The target was the bacterial UPF0235 protein EDR02_08970: MRAILSDHPDGAVIEILCQPGAVRNELVGVHSDALKIRLSAPPERGRANRMLCGYVAEVLGVSRGDVRVQSGTRSRRKRLLVVAKSAKDVLVKVADALHRQA

The starting binder was a nanobody: QVQLVETGGGSVQAGDSLTLSCAASERISSFIIVGWYRQVPGKEREPVAALRISDGATNYADSVEGRFTISRDNAKNTMYLRMSSLKPEDTAVYYCAALSRSSSNGLKQYWGQGTQVTVSS

Predicted starting complex, target first:
Amino acid sequence: MRAILSDHPDGAVIEILCQPGAVRNELVGVHSDALKIRLSAPPERGRANRMLCGYVAEVLGVSRGDVRVQSGTRSRRKRLLVVAKSAKDVLVKVADALHRQA
Amino acid sequence: QVQLVETGGGSVQAGDSLTLSCAASERISSFIIVGWYRQVPGKEREPVAALRISDGATNYADSVEGRFTISRDNAKNTMYLRMSSLKPEDTAVYYCAALSRSSSNGLKQYWGQGTQVTVSS
Repeated sequence: MRAILSDHPDGAVIEILCQPGAVRNELVGVHSDALKIRLSAPPERGRANRMLCGYVAEVLGVSRGDVRVQSGTRSRRKRLLVVAKSAKDVLVKVADALHRQA
Repeated sequence: QVQLVETGGGSVQAGDSLTLSCAASERISSFIIVGWYRQVPGKEREPVAALRISDGATNYADSVEGRFTISRDNAKNTMYLRMSSLKPEDTAVYYCAALSRSSSNGLKQYWGQGTQVTVSS
């Protein structure tokens, strides 16, 4: 089973479980070794992927351009690259985000 | 494998107090965040309170701030949610949750089974 985070030469990769068509963007929690996120984006995959990257950047406190879809562009389960951050750094940011959502 | 067991739910009147307990099978100090969530049938589960283990920082949903208190007893491996000034809108199933490190790059969130809290007017 793949860990929620892994190191990458260009940064860190985070596993996302994406649920589009929601009322608003939400950080749900950790499910199936992925960060589960609800998105308000319509079904169009390009729009959903752009919104997802923007929301993850906001949640993690990094620049929007520093979050890219690494794989799973047509899948609910996606891998996003967070540029120039280690997996450890991103894990801290994820934990902080989960604490703040309360 | 971490187990979380909630107790203390029940039926009370508006204005009453109630304390929920969550016993953990691991030391509370080994988690990153512990917390409480609640769910009303037909709605999404929502966060209620969270406690960060590293520094003790707490965070509360706006709807419960000032009325609910999250706490822990490390010796008993138990966390608590003290609920005061209860309102009918606090009626829900309450879940204990813990976020733990599962590996150097892994996170695992554990959930209890839930305990019903019913507040009558």

The site centred on the target's C-terminal helix. The binder's CDR1 and CDR2 loops lay against the later turns, around target Ala95 to His99, while CDR3 reached across the helix to target Ile4 and Leu5 in the N-terminal strand. At the edge, framework Glu44 formed a salt bridge with target Arg38.

All structures and binding effects described here came from computational prediction, not from experiment. Each round altered the incumbent, the best design up to that point, and was judged against it. Residues are numbered sequentially along each chain, without an antibody numbering scheme.

## Round 1: Asn59

Binder Asn59, in CDR2, was changed to Tyr. The asparagine had hydrogen-bonded to the target backbone at His99, Arg100 and Ala102, and packed against Ala102. This replacement was predicted to destabilize the complex severely, and no reliable pose emerged. A small amide suits the exposed backbone groups where a helix ends, and a bulky ring probably could not reproduce those bonds.

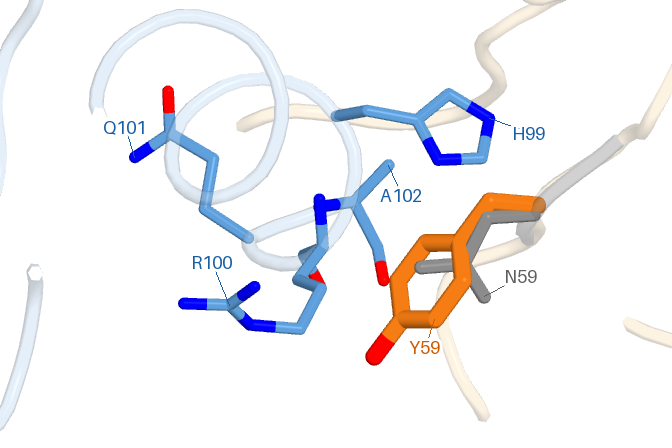
Asn59 to Tyr near target His99 to Ala102, with the old side chain in gray, the new one in orange and target residues in blue. These views use one predicted model apiece and draw its polar contacts as dashes; the text follows the consensus of the predictions, so the two can differ.

## Round 2: Asn59 again

The same amide, with its bonds to the target backbone, was exchanged in Asn59 to Leu. The prediction was for a greatly destabilized complex of uncertain geometry. Leucine resembles asparagine in shape, but its side chain cannot form hydrogen bonds, which suggested that polarity mattered here as well as size.

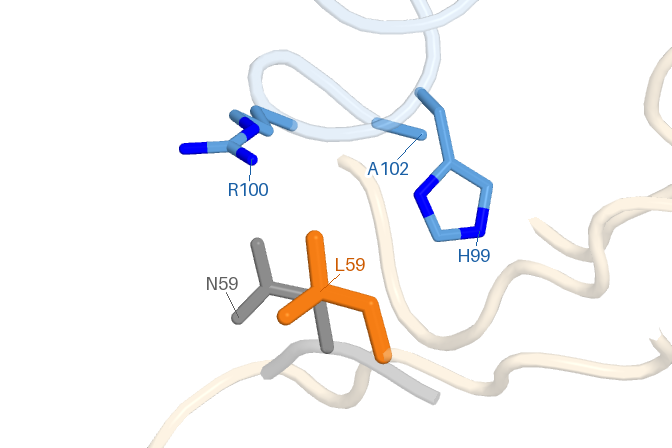
Asn59 to Leu beside target His99, Arg100 and Ala102.

## Round 3: Leu51, Ser104 and Leu107

Leu51 to Tyr in CDR2 accompanied Ser104 to Gly and Leu107 to Thr in CDR3. Leu51 had only grazed target His99, and Ser104 target Leu91, whereas Leu107 had packed against target Ile4, Leu91 and Val94. Together they were predicted to destabilize the complex sharply, leaving no dependable pose. Short, polar threonine may have filled that hydrophobic patch poorly, though its effect was not isolated.

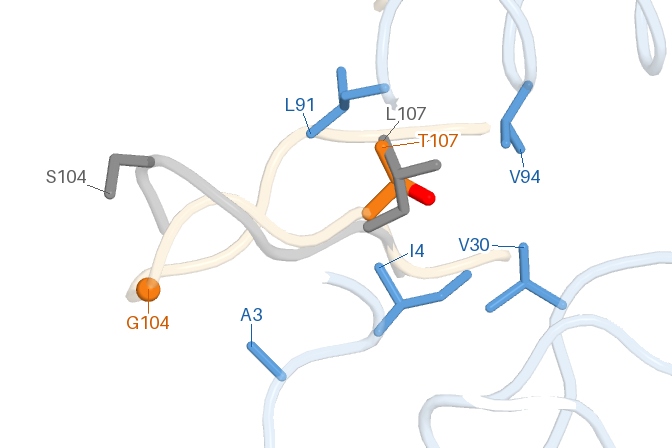
Leu107 to Thr and Ser104 to Gly, with target Ala3, Ile4, Val30, Leu91 and Val94.

## Round 4: Leu107

Leu107 to Tyr altered only the side chain resting on target Ile4, Leu91 and Val94. A large destabilization was predicted, and the binder could not be placed with confidence. The aliphatic patch between strand and helix seemed ill suited to a rigid ring with a polar tip. The starting design remained the incumbent.

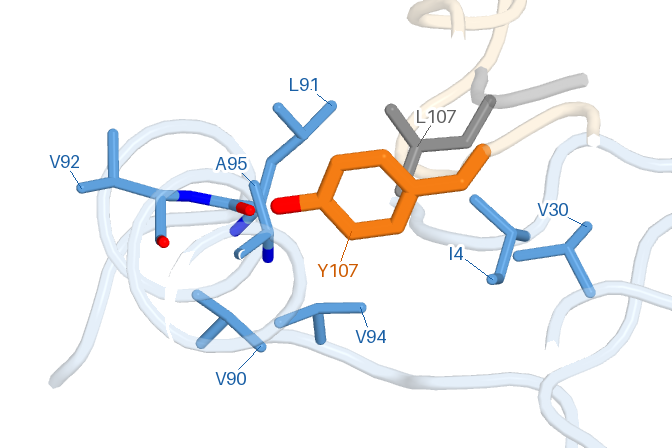
Leu107 to Tyr among target Ile4, Leu91, Val94 and their neighbours.

## Round 5: Arg52 and Gly106

Arg52 to Gly in CDR2 was paired with Gly106 to Thr in CDR3. The arginine had formed a salt bridge with target Asp96 and lain against His99, while the glycine had brushed target Ala3, Ile4 and Leu91. The pair was predicted to destabilize the complex heavily, with no trustworthy arrangement of the chains. Loss of the salt bridge was a plausible cause, although a β-branched threonine might also have strained CDR3.

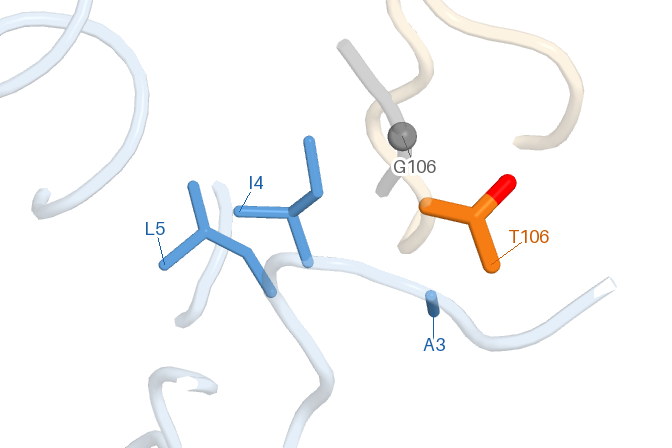
Gly106 to Thr beside target Ala3, Ile4 and Leu5.

## Round 6: Ala50, Ser104 and Leu107

This round combined Ala50 to Leu in CDR2 with Ser104 to Gly and Leu107 to Met. Ala50 had scarcely reached target His99 and Ala102, Ser104 had skimmed target Leu91, and Leu107 had occupied the hydrophobic patch. The set was predicted to stabilize the complex, and it became the incumbent.

Leu50 now packed against target His99 and Ala102, while Gly104 lay lightly against target Asp7. Met107 kept the leucine's partners, added target Leu5, and made backbone-to-backbone hydrogen bonds with Ile4 and Leu5. Elsewhere, binder Glu44 gained a salt bridge to target Lys36. Flexible methionine may have let CDR3 settle along the strand while Leu50 filled a gap, but the credit belonged to the whole set.

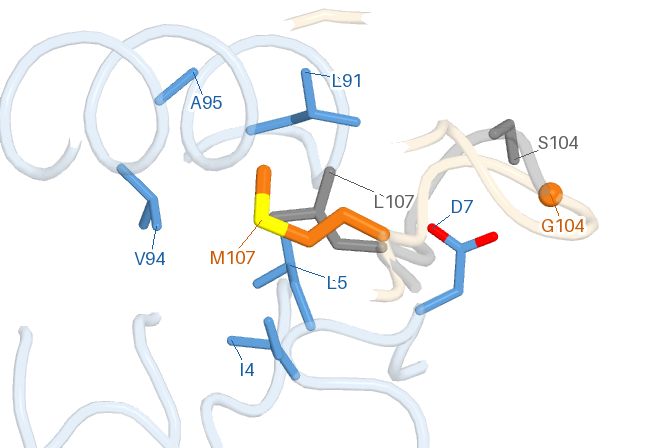
Leu107 to Met and Ser104 to Gly, with target Ile4, Leu5, Asp7, Leu91, Val94 and Ala95.

## Round 7: Arg52, Leu99 and Ser102

Arg52 to Gln was joined by two CDR3 replacements, Leu99 to Val and Ser102 to Asp. Arg52 had paired with target Asp96, Leu99 had rested on target Ala95, and Ser102 had just touched target Ala3. The variant was predicted to destabilize the complex markedly and had no well-defined binding mode. Glutamine lacks arginine's charge and valine lacks leucine's reach, so either could have contributed, as could the new acid.

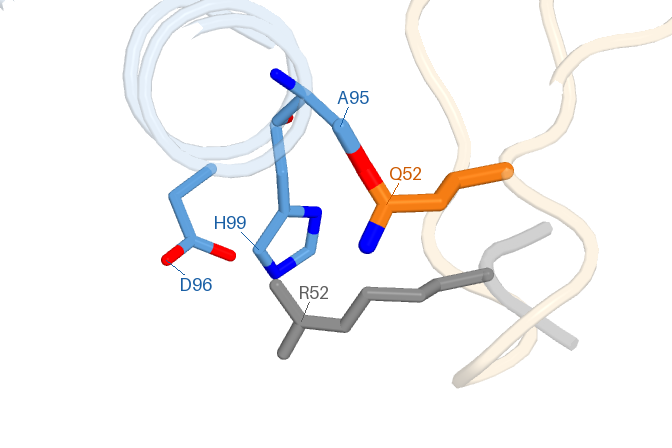
Arg52 to Gln facing target Ala95, Asp96 and His99.

## Round 8: Gly106 and Gln109

Gly106 to Met and Gln109 to Met both fell in CDR3. In the incumbent, the glycine had made glancing contact with target Leu5, Ser6 and Leu91, and the glutamine had packed against target Val30. Stabilization of the complex was predicted, and both methionines were carried forward.

Met106 packed against target Met1 and Ala3, and Met109 stayed on Val30. Binder Leu99 and Arg101 gained packing against target Leu98 and Leu91, respectively, while a few other contacts lapsed, including that of binder Tyr110 with target Met1. Better coverage of nonpolar surface was a likely reason for the gain, though neither replacement was tried alone.

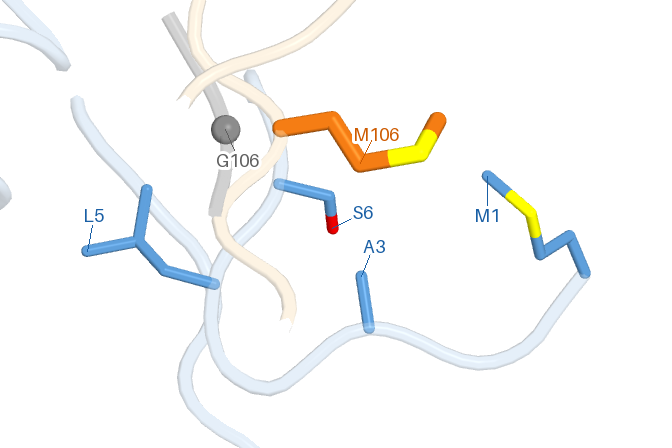
Gly106 to Met alongside target Met1, Ala3, Leu5 and Ser6.

## Round 9: Ile32, Arg52 and Asn59

Ile32 to Ser in CDR1 came with Arg52 to Tyr and Asn59 to Glu. Ile32 had been marginally in contact with target Leu91 and Ala95, Arg52 had bridged to target Asp96, and Asn59 had hydrogen-bonded to target His99. The complex was predicted to be far less stable, and its pose was unresolved. Tyrosine has no positive charge, and glutamate cannot normally donate a hydrogen bond, so both polar attachments to the helix may have been lost.

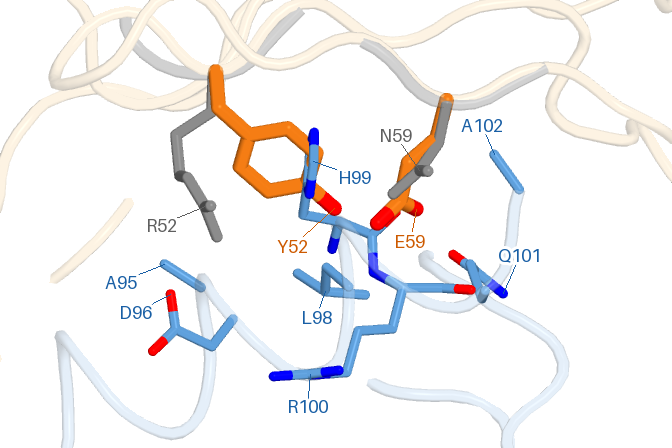
Asn59 to Glu and Arg52 to Tyr along the target segment from Ala95 to Ala102.

## Round 10: Leu50, Arg52 and Leu99

The replacements were Leu50 to Ile, Arg52 to Gly and Leu99 to Ile. Leu50 had covered target His99 and Ala102, Arg52 had engaged target Asp96, and Leu99 had packed against target Ala95 and Leu98. These changes were predicted to destabilize the complex profoundly, and no credible pose was found. The isoleucines preserved hydrophobicity while altering shape, which left the missing arginine as the leading, but unproven, explanation.

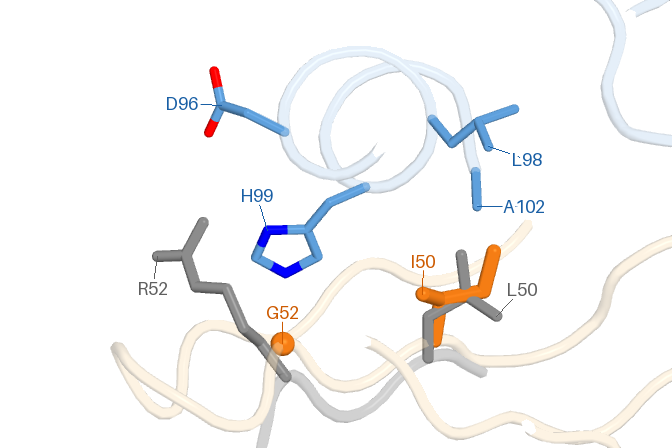
Leu50 to Ile and Arg52 to Gly near target Asp96, Leu98, His99 and Ala102.

## Round 11: Asn59, Asn105 and Lys108

Asn59 to Leu returned, now with Asn105 to Gln and Lys108 to Met in CDR3. Asn59 had bonded to target His99. Asn105 had hydrogen-bonded to target Asp7 and packed against Ala87 and Lys88, while Lys108 had bonded to the backbone of target Arg2 and formed a salt bridge with Asp33. A steep loss of stability was predicted, with the binder's position left uncertain. Leu59 had already fared badly alone, so little could be learned about its companions.

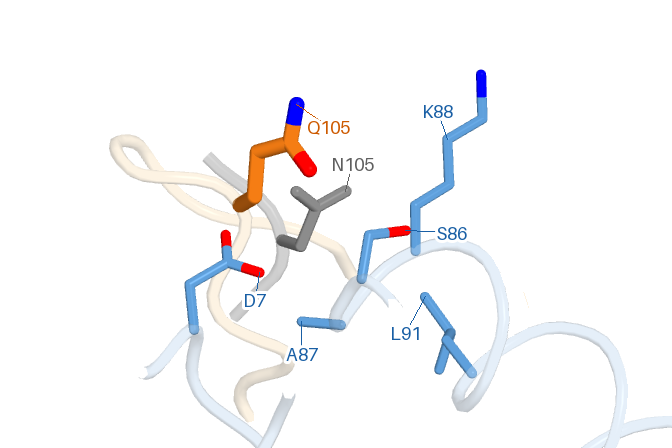
Asn105 to Gln near target Asp7, Ser86, Ala87, Lys88 and Leu91.

## Round 12: Ile32, Asn105 and Met107

Ile32 to Pro, Asn105 to Glu and Met107 to Leu were made together. Ile32 had lain at the fringe of the target helix, Asn105 had bonded to target Asp7, and Met107 had spanned strand and helix. The combination was predicted to destabilize the complex drastically and gave no convincing pose. Glutamate may have repelled Asp7, or proline may have distorted CDR1. Leucine had served at position 107 in the starting design, making it a less obvious sole cause.

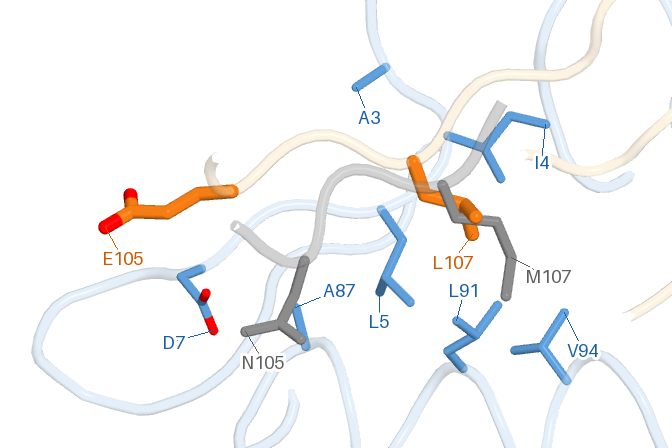
Met107 to Leu and Asn105 to Glu, with target Ile4, Leu5, Asp7, Ala87, Leu91 and Val94.

## Round 13: Arg52 and Lys108

Arg52 to Thr and Lys108 to Phe replaced the salt-bridge partners of target Asp96 and Asp33, respectively. The modelled complex was strongly destabilized, and the chains had no secure orientation. Both acids had presumably lost their countercharges, though the cost could not be divided between them.

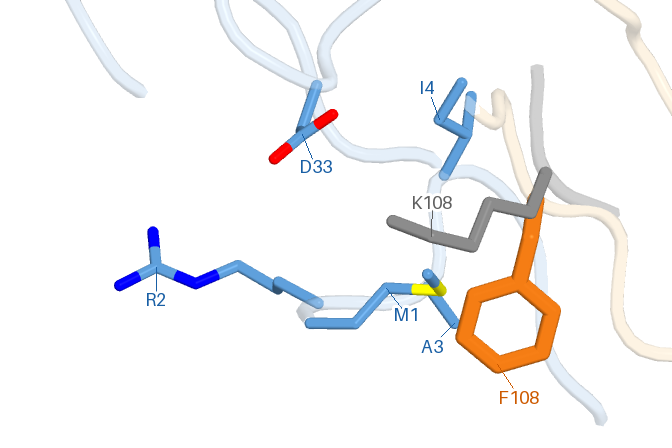
Lys108 to Phe near target Met1 to Ile4 and Asp33.

## Round 14: Leu99

Binder Leu99, which had packed against target Ala95 and Leu98, was the only position altered, in Leu99 to Phe. The ring was predicted to destabilize the complex greatly, and no firm pose resulted. Since hydrophobicity was retained, a poor steric fit against the helix was the likelier explanation.

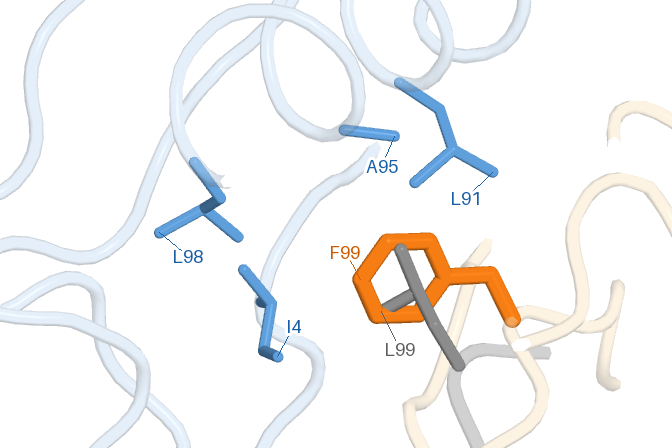
Leu99 to Phe facing target Ile4, Leu91, Ala95 and Leu98.

## Round 15: Ser102

Ser102 to Leu changed a CDR3 residue that had made only faint contact with target Met1. This single replacement was predicted to stabilize the complex and entered the incumbent. Leu102 packed against Met1, and binder Met106 gained contact with target Ser6, while binder Asn105 lost its hydrogen bonds and packing with target Asp7. The added nonpolar contact apparently outweighed those bonds, which were evidently dispensable in this setting.

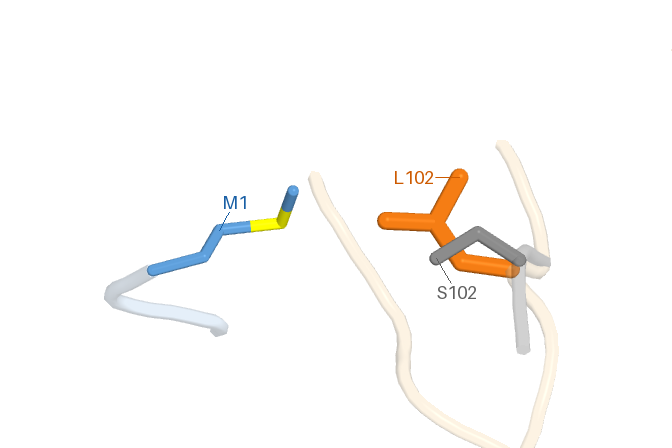
Ser102 to Leu beside target Met1.

## Round 16: Arg52 and Asn59

Arg52 to Pro and Asn59 to Glu altered the residues that had paired with target Asp96 and hydrogen-bonded to target His99. The prediction showed a severely destabilized complex with no reliable pose. As in round 9, a positive charge and an amide donor disappeared together, and proline may also have bent CDR2.

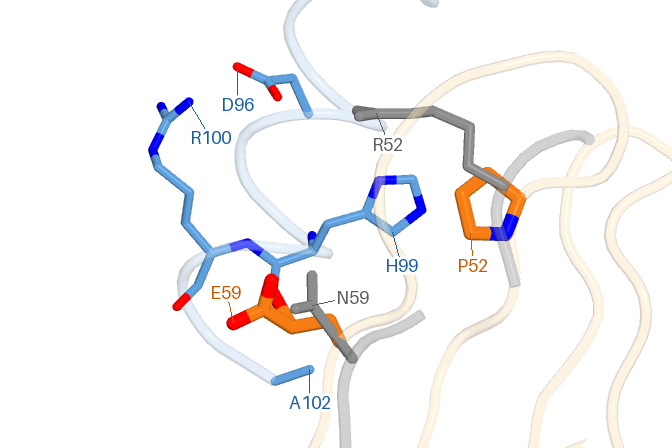
Asn59 to Glu and Arg52 to Pro near target Asp96, His99, Arg100 and Ala102.

## The resulting design

The best design was that of round 15, carrying Ala50 to Leu, Ser102 to Leu, Ser104 to Gly, Gly106 to Met, Leu107 to Met and Gln109 to Met. It was predicted to form a far more stable complex than the starting nanobody, and its interface was modelled with confidence.

Its sequence was: QVQLVETGGGSVQAGDSLTLSCAASERISSFIIVGWYRQVPGKEREPVALLRISDGATNYADSVEGRFTISRDNAKNTMYLRMSSLKPEDTAVYYCAALSRLSGNMMKMYWGQGTQVTVSS

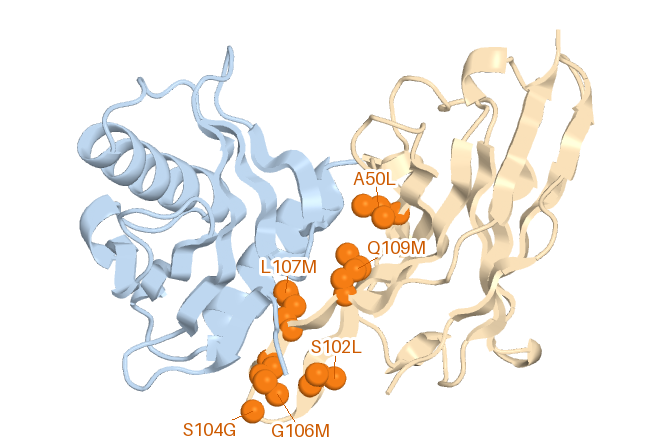
The whole final complex, with the target in pale blue, the binder in pale orange and side chains that differ from the start as orange spheres.

## What the target wanted

At the end of the target helix, the predictions favored specific polar partners. Binder Asn59 supplied a compact hydrogen-bonding amide, and Arg52 a positive charge for target Asp96. Every variant lacking Arg52 fared badly, although it was never replaced alone. The case for Lys108 opposite target Asp33 likewise rested on combined replacements.

Elsewhere, the predictions favored aliphatic or flexible hydrophobic side chains. Binder Met107 lay on target Ile4, Leu5, Leu91, Val94 and Ala95, with its backbone paired to the strand, and Leu99 lay on target Ala95 and Leu98. Around this core, Leu50 covered target His99 and Ala102, Met106 covered Ala3 and Ser6, Met109 covered Val30, and Leu102 covered Met1. Of these additions, only Leu102 showed a predicted benefit in isolation.

The predictions argued against aromatic rings at binder positions 59, 99 and 107, against a nonpolar side chain at 59 and, less directly, against removing the charge at 52. They favored keeping those anchors while extending nonpolar packing from small residues that had hardly reached the target.